Nanobody mutations against a GTP cyclohydrolase 1 type 2 homolog

The target is a GTP cyclohydrolase 1 type 2 homolog from Bacteroidota.

Target sequence: MKIKEIVSALERFAPLPLQDGFDNAGLQIGLTDAEATGALLCLDVTEAVLDEAIALGFNLVVSHHPLIFKGYKSITGKDYVERCMLKAIKNDIVIYSAHTNLDNAEWG

Starting nanobody, numbered sequentially like the target: QVQLVESGGGLVQAEGSLRLSCLVSGDVPDDNDIGWYRQAPGKQREFVARIIMGVIYDYADSVRGRFTISKDNSKKTLYLQMGSLQPEDTAVYYCRLIWRGDYWGQGTQVTVSS

Folding the sequences together gives this model.
């Protein structure tokens, strides 16, 4: 299963066009043509979450809240967001934000 | 008929490890929603870990980094590898399947001594 297929399923569940213009949900980092090795769900993307994904061998992280919430003119690891961006890119981890809460009741 | 049978519980010392198994019987597709819940004495049943659509892994904050959920589709078995166990992890652990219904196993007792 390719990452794009998982992203497409998530977008059918929580469509991006219903989102406010100030909400930065959706695909944030990475290329979705790769085969998915697994996806890790979290509330917020942190370096610890990315370290967990790396240890598990997963190449997709799905978060409730966007990691990237503003425009960046440089990415040099100055704050936790930039360090997460760098870690994800260096490890080929795709980051997708699904703006909504993904508990058991919502999935079936 | 879908049935869930947990095994692997027991008594273990703090900082120890334990691996739980949940055997899924019946004609259930691999892309189901399946996971582990637990209930300590006097508390409500709480979420531990789950696999959604067969590919999305979710952990409660209290177990993240210590517990690993996995499955072997050829054996129709869900696993929970529990590491760095603490007395607060003491509970009955339940396997739960959501697929054309909501199914629960009988539970397996995990007791972590100090």
């Amino acid at each position: 299963m390719k990452i794009k297929e998982i992203v497409s399923a998530l977008e059918r569940f929580a469509p991006l066009p219903l989102q406010d213009g100030f909400d930065n949900a959706g695909l944030q980092i990475g290329l979705t043509d790769a085969e998915a090795t697994g996806a890790l769900l979290c509330l917020d993307v942190t370096e610890a979450v990315l370290d967990e994904a790396i240890a598990l061998g997963f190449n997709l992280v799905v978060s409730h809240h966007p990691l990237i919430f503003k425009g960046y003119k440089s990415i040099t690891g100055k704050d936790y967001v930039e360090r997460c961006m760098l870690k994800a890119i260096k490890n080929d981890i795709v980051i997708y934000s699904a703006h909504t809460n993904l508990d058991n009741a919502e999935w079936g | 008929q879908v049935q869930l049978v947990e095994s692997g519980g027991g008594l273990v010392q703090a900082e120890g490890s334990l691996r739980l198994s949940c055997l899924v019987s019946g004609d259930v597709p691999d892309d189901n929603d399946i996971g582990w819940y637990r209930q300590a004495p006097g508390k409500q049943r709480e979420f531990v870990a789950r696999i959604i659509m067969g590919v999305i892994y979710d952990y409660a904050d209290s177990v993240r980094g210590r517990f690993t959920i996995s499955k072997d589709n050829s054996k129709k078995t869900l696993y929970l590898q529990m590491g760095s166990l603490q007395p607060e992890d003491t509970a009955v652990y339940y396997c739960r399947l959501i697929w054309r219904g909501d199914y629960w196993g009988q539970g397996t007792q995990v007791t972590v001594s100090s």

All structures and effects described here are computed predictions for the binding interface, not measurements.

What does Val55Ile do in the nanobody's CDR2?

Prediction: It boosts binding, and this variant becomes the best design so far. Isoleucine keeps valine's contact with target Ile6 and backbone hydrogen bond to Ala39, but loses Met1. Binder Arg50 and Ile52 gain contact with target Leu102, so the benefit may be indirect.

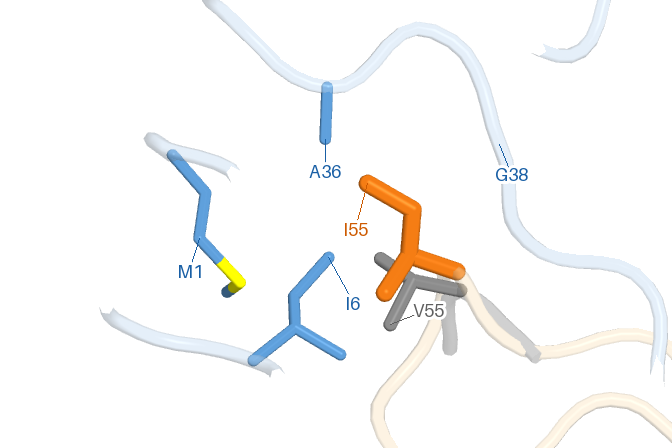
Val55Ile near target Met1 and Ile6, with the old side chain gray, the new one orange and target residues blue. Only one of the repeated predictions is pictured each time, with dashes for its possible hydrogen bonds; the text follows the consensus of the predictions, so the two can differ.

With Ile55 in place, what follows from Arg96Thr in CDR3?

Prediction: Binding is about the same, and the mutation is not kept. Both side chains only graze target Trp107, suggesting that arginine's length and charge add little here.

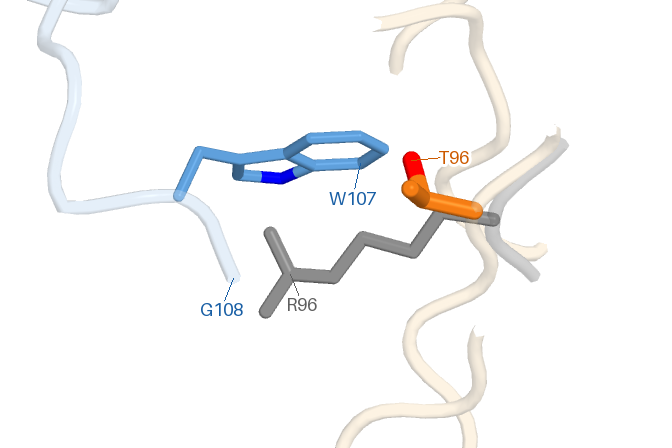
Arg96Thr beside target Trp107 and Gly108.

How does Arg100Gly, also in CDR3, affect binding?

Prediction: There is little change, so Arg100 stays. Neither residue holds a lasting contact with the target, so removing the side chain probably costs the interface little.

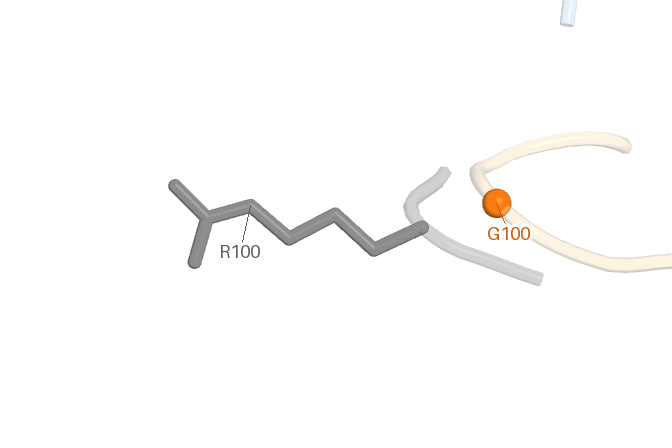
Arg100Gly, with no target residue near enough to draw.

What happens with Tyr57Phe in CDR2?

Prediction: The effect is neutral, and tyrosine remains. Both residues form backbone hydrogen bonds with target Ala39 and Leu41 and rest against Phe58. The hydroxyl appears dispensable.

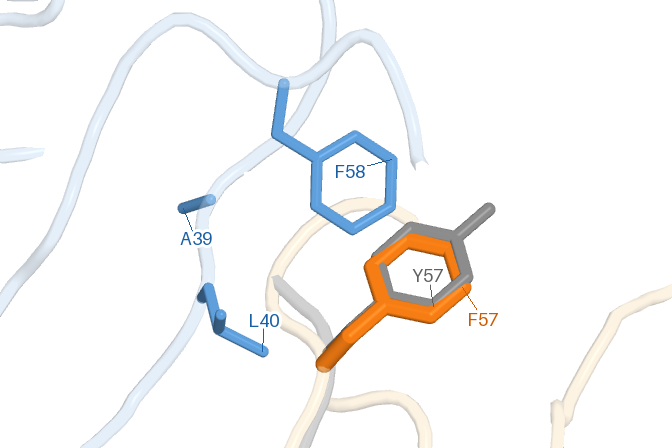
Tyr57Phe with target Ala39, Leu40 and Phe58.

What about Ile34Val/Arg50Lys/Arg96Phe, spanning all three CDRs?

Prediction: Binding hardly changes, and none is adopted. Positions 34 and 96 lose their faint touch on target Trp107. Arg50 had contacted target Leu102, Asp103 and Trp107 and hydrogen-bonded to the Leu102 backbone. Lysine keeps only Asp103, but forms a salt bridge with it that may offset the losses.

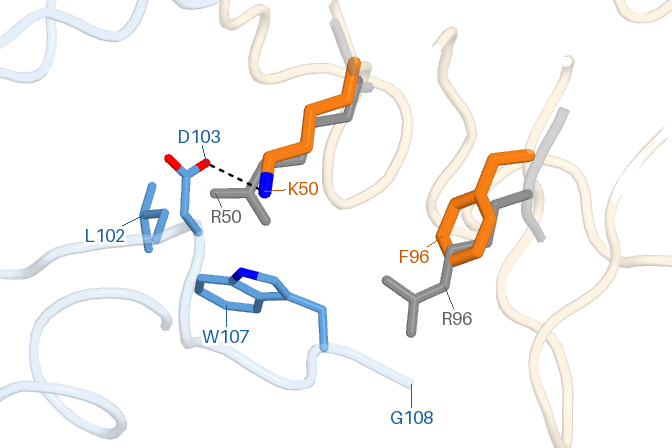
Arg50Lys and Arg96Phe near target Leu102, Asp103 and Trp107.

How does Tyr57Asp fare?

Prediction: It weakens binding and is discarded. The backbone bonds to target Ala39 and Leu41 and the contact with Phe58 persist, so the contacts alone do not explain the result. Since phenylalanine was tolerated, an aromatic ring probably suits this nonpolar neighbor better than a short, charged group.

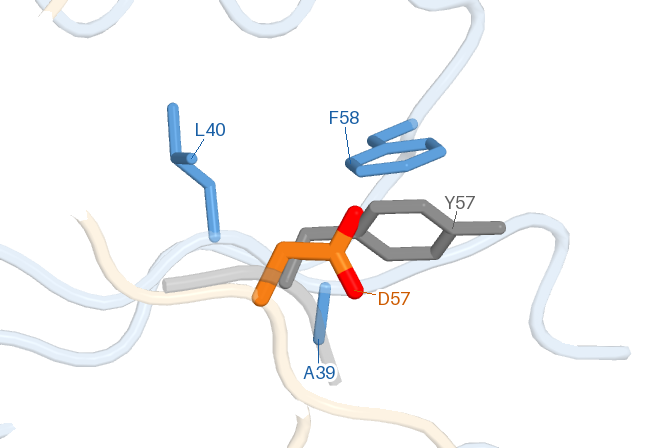
Tyr57Asp with target Ala39, Leu40 and Phe58.

What is the effect of Met53Leu in CDR2?

Prediction: Binding stays roughly level, and Met53 is retained. Leucine trades methionine's contact with target Ala9 for one with Trp107. Elsewhere, binder Asp33 loses target Trp107, while binder Arg50 and Ile52 stop packing against Leu102.

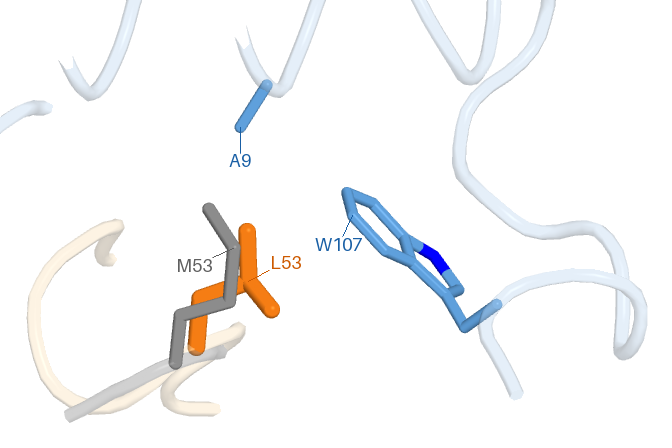
Met53Leu with target Ala9 and Trp107.

What comes of Met53Gly/Ile55Phe/Arg100Asp?

Prediction: The effect is negative, and the variant is dropped. Gly53 gives up target Ala9, Phe55 keeps the Ile6 contact and Ala39 backbone bond, and position 100 still has no stable partner. Binder Arg50 and Ile52 also stop packing against target Leu102. Lost hydrophobic contact is a plausible cause, but no single mutation can be blamed.

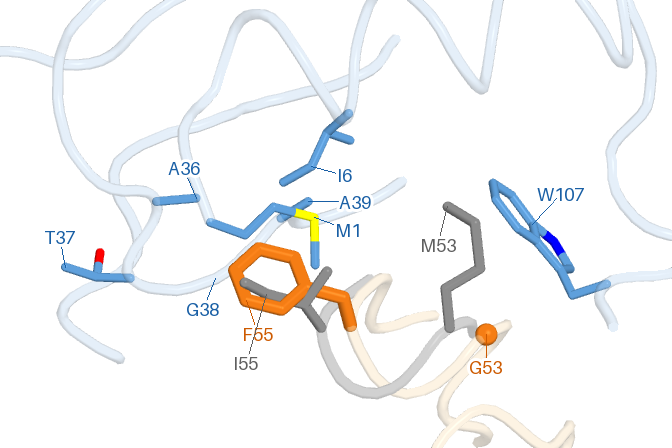
Ile55Phe and Met53Gly near target Ile6, Ala39 and Trp107.

How does CDR2 respond to Ile52Gly/Ile55Arg/Tyr59Asn?

Prediction: Binding is severely impaired, and the variant is rejected. No reliable bound arrangement emerges. Previously, Ile52 lay against target Leu102 and Trp107, Ile55 against Ile6, and Tyr59 against Leu40. Removing one side chain and making the others charged or more polar probably leaves these hydrophobic residues poorly matched.

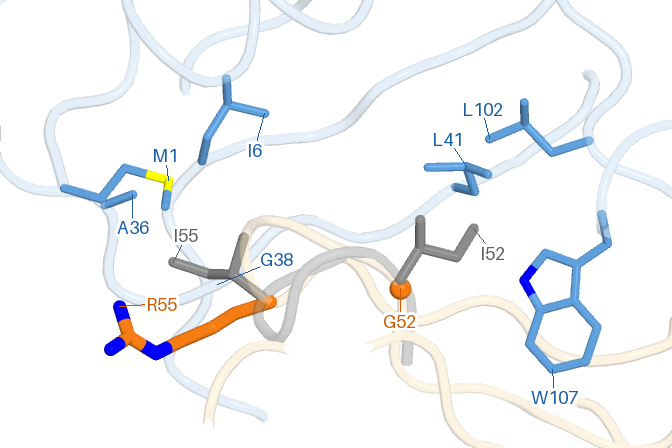
Ile55Arg and Ile52Gly overlaid on the earlier design's pose, near target Ile6, Leu102 and Trp107.

What does Gly35Ser do in CDR1?

Prediction: It makes no appreciable difference and is not kept. Glycine merely brushes target Trp107, and serine makes no consistent contact, so the position seems peripheral.

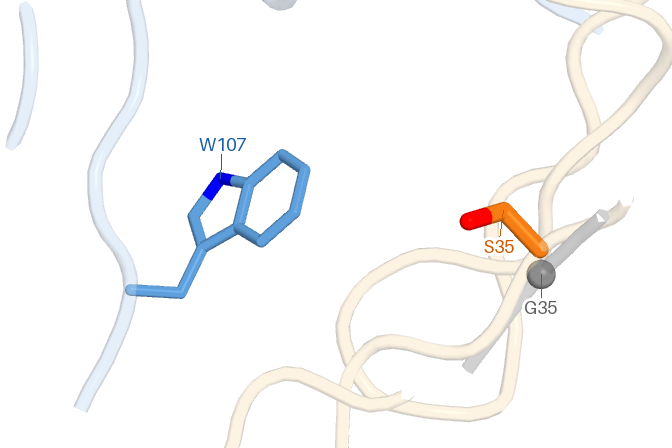
Gly35Ser near target Trp107.

What is the result of Ile55Pro/Tyr57Leu/Arg96Gly?

Prediction: Binding is greatly diminished, so the best design so far stands. The variant has no dependable placement on the target. Ile55 and Tyr57 had formed backbone bonds to target Ala39, and Tyr57 to Leu41 too, while Arg96 hardly reached Trp107. Proline lacks a backbone NH and could disrupt that pairing, and leucine removes the ring beside target Phe58, but their effects cannot be separated.

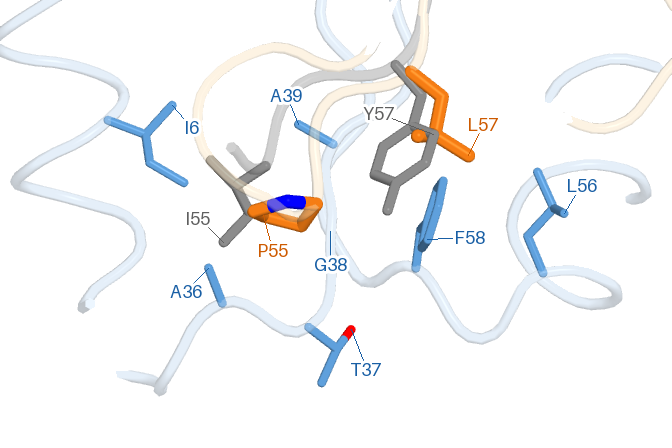
Ile55Pro and Tyr57Leu overlaid on the earlier design's pose, near target Ile6, Ala39 and Phe58.

And Asp33Leu/Arg50Ile/Arg96Ser?

Prediction: The effect is strongly negative, and all are discarded. Where this variant would sit is uncertain. Asp33 in CDR1 had rested on target Trp107, and Arg50 had engaged Leu102, Asp103 and Trp107. Unlike lysine, isoleucine offers neither charge nor a side-chain hydrogen bond near target Asp103, which may contribute. Arg96, whose replacement by threonine was tolerated, is a less likely cause.

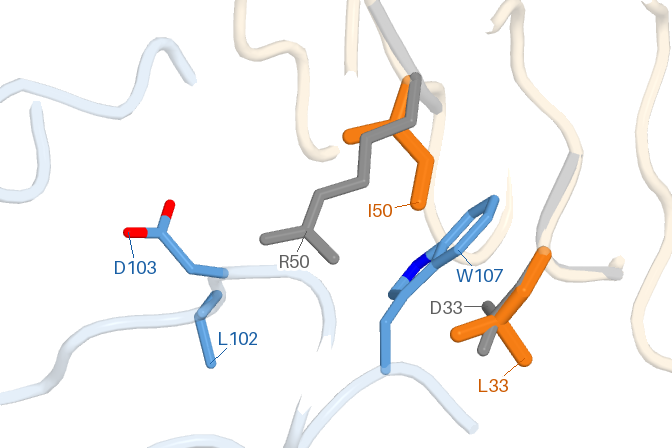
Arg50Ile and Asp33Leu overlaid on the earlier design's pose, near target Leu102, Asp103 and Trp107.

What happens when Met53Leu/Ile55Val/Ile98Arg changes CDR2 and CDR3 together?

Prediction: Binding strengthens, making this the best design so far. The nanobody shifts on the target. Where Met53 touched target Ala9, Leu53 also reaches Leu10, Phe13 and Trp107. The restored Val55 keeps the Ile6 contact and Ala39 backbone bond. Ile98 had simply leaned on target Trp107, whereas Arg98 also contacts Asp103 and hydrogen-bonds to the backbones of Leu102, Asp103 and Ala105.

Binder Asp31 gains target Phe13 and Gly108, including a backbone bond to the latter, while binder Arg50 loses Leu102 and binder Tyr59 loses Leu40. Arginine's hydrogen-bond donors plausibly suit the exposed backbone, and Met53Leu alone was neutral, but the credit belongs to the combination.

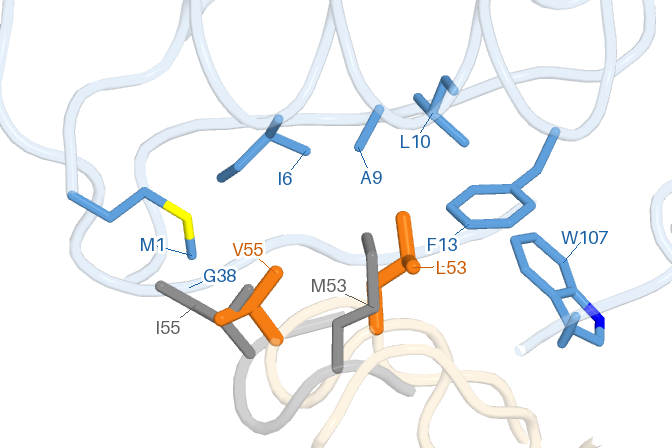
Ile55Val and Met53Leu among target Ile6, Ala9, Leu10, Phe13 and Trp107.

On this new background, what does Pro29Gly do in CDR1?

Prediction: Binding is essentially unchanged, so proline stays. Neither residue engages the target steadily. Binder Asp33 no longer lies close to the like-charged target Asp103, but this brings no evident benefit.

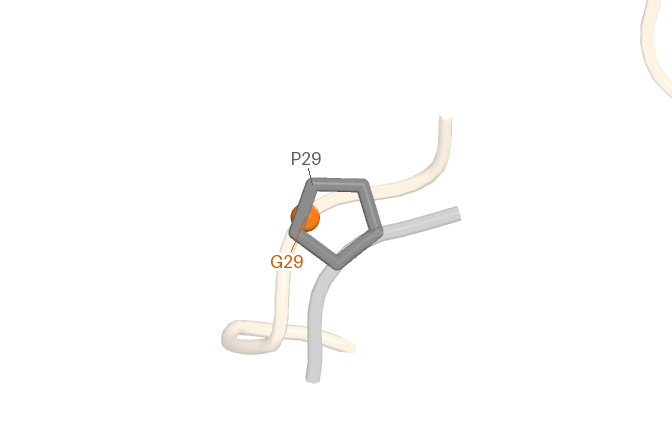
Pro29Gly, with no target residue within drawing range.

How does Tyr59Phe in CDR2 affect binding?

Prediction: It improves binding and is carried forward. Tyrosine only skimmed target Glu52, whereas phenylalanine settles against Leu40, restoring the contact lost when the nanobody shifted. Without its hydroxyl, the ring probably fits this nonpolar spot better.

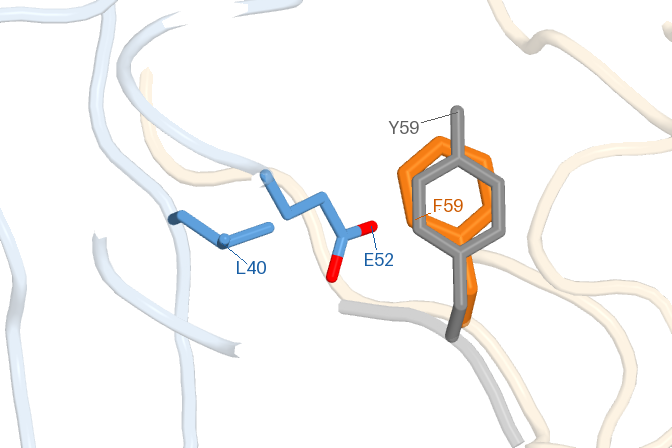
Tyr59Phe with target Leu40 and Glu52.

With Phe59 included, what follows from Trp99Thr in CDR3?

Prediction: Binding weakens sharply, and tryptophan is retained. Trp99 lay against target Gly108, while threonine only grazes Trp107. Binder Asp31 also loses its contact and backbone bond with Gly108, outweighing any relief from separating binder Asp33 and target Asp103. The large ring may help hold this end of the target in place.

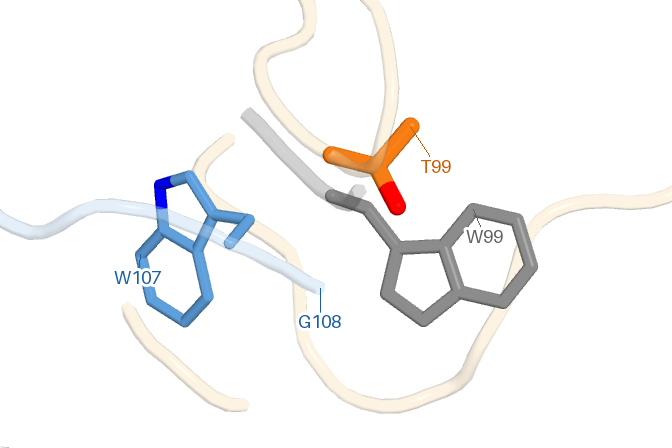
Trp99Thr beside target Trp107 and Gly108.

What does Leu53Ala/Tyr57Phe/Asp58Ile do in CDR2?

Prediction: It greatly impairs binding and is set aside. No trustworthy complex is obtained. Leu53 had contacted target Ala9, Leu10, Phe13 and Trp107, a span alanine is probably too short to cover. Tyr57 had touched target Phe58, and Asp58 target Leu41. Tyr57Phe was neutral in an earlier background, so the other mutations are likelier causes, though neither is isolated.

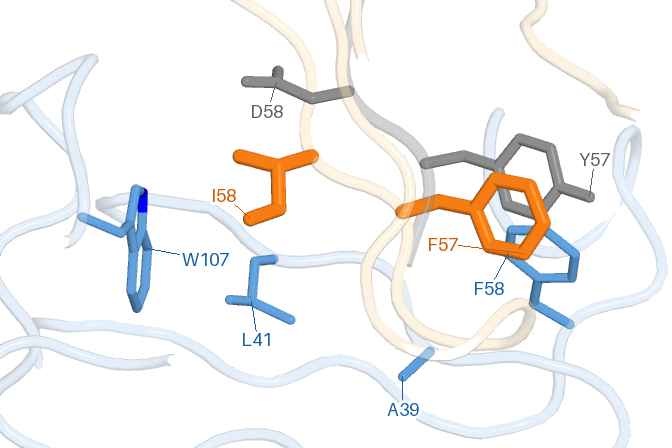
Tyr57Phe and Asp58Ile near target Ala39, Leu41 and Phe58.

What is the effect of Asn32Val in CDR1?

Prediction: It is strongly negative, so asparagine stays. Asn32 scarcely touches target Trp107 and valine makes no stable contact, but neighboring Asp31 loses target Phe13 and Gly108. Binder Asp58 also approaches the like-charged target Asp103. New hydrogen bonds from binder Arg50 and Arg64 to the backbones of target Leu102 and Leu41, respectively, do not compensate. Asparagine may support the loop shape that positions Asp31.

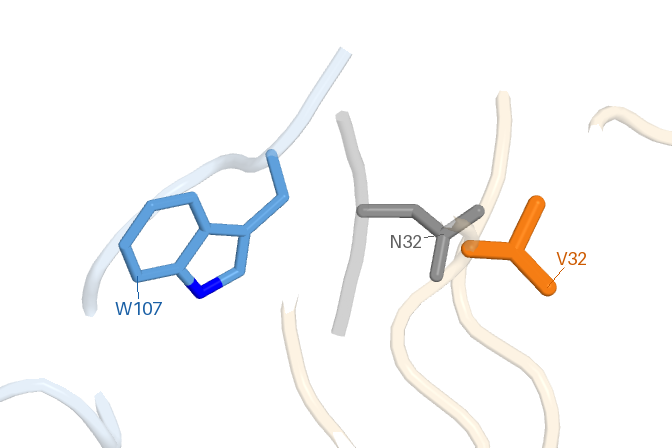
Asn32Val near target Trp107.

The best design overall carries Met53Leu/Ile98Arg/Tyr59Phe, with position 55 back at valine. It is predicted to bind far more strongly than the starting nanobody, with a confidently modelled interface.

Final sequence: QVQLVESGGGLVQAEGSLRLSCLVSGDVPDDNDIGWYRQAPGKQREFVARIILGVIYDFADSVRGRFTISKDNSKKTLYLQMGSLQPEDTAVYYCRLRWRGDYWGQGTQVTVSS

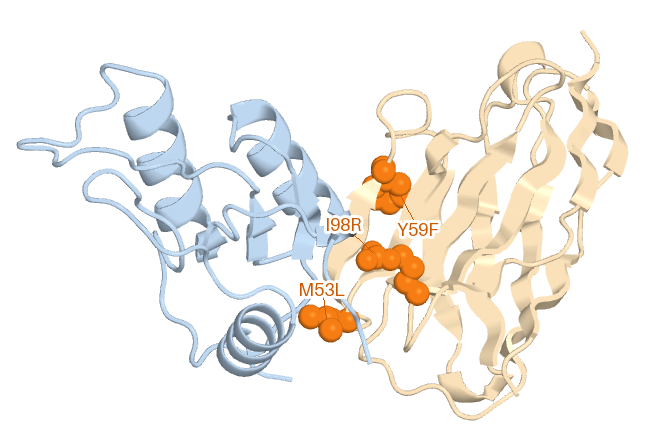
The final complex, with the target pale blue, the binder pale orange and side chains that differ from the start as orange spheres.

The predictions favor a CDR2 whose backbone pairs with target Ala39 and Leu41 through binder positions 55 and 57, surrounded by hydrophobic side chains. These are Ile52 against target Leu102 and Trp107, Leu53 against Ala9, Leu10, Phe13 and Trp107, valine or isoleucine at 55 against Ile6, and Ile56 against Ile6, Leu10, Ala39 and Leu41. Aromatic rings suit position 57, beside target Phe58, and position 59, where phenylalanine meets Leu40.

Positive side chains are favored opposite the target's acidic spots. Binder Arg50 pairs with Asp103, framework Arg64 pairs with Glu52, and Arg98 bonds to the backbone around Asp103. Binder Trp99 and Asn32 appear to preserve Asp31's hold on target Gly108, while the substitutions made singly at 29, 35, 96 and 100 matter little.

The predictions argue against aspartate at 57, threonine at 99 and valine at 32. More tentatively, because these changes came in combinations, they also disfavor shrinking 52 or 53, placing proline or arginine at 55, and removing the positive charge at 50.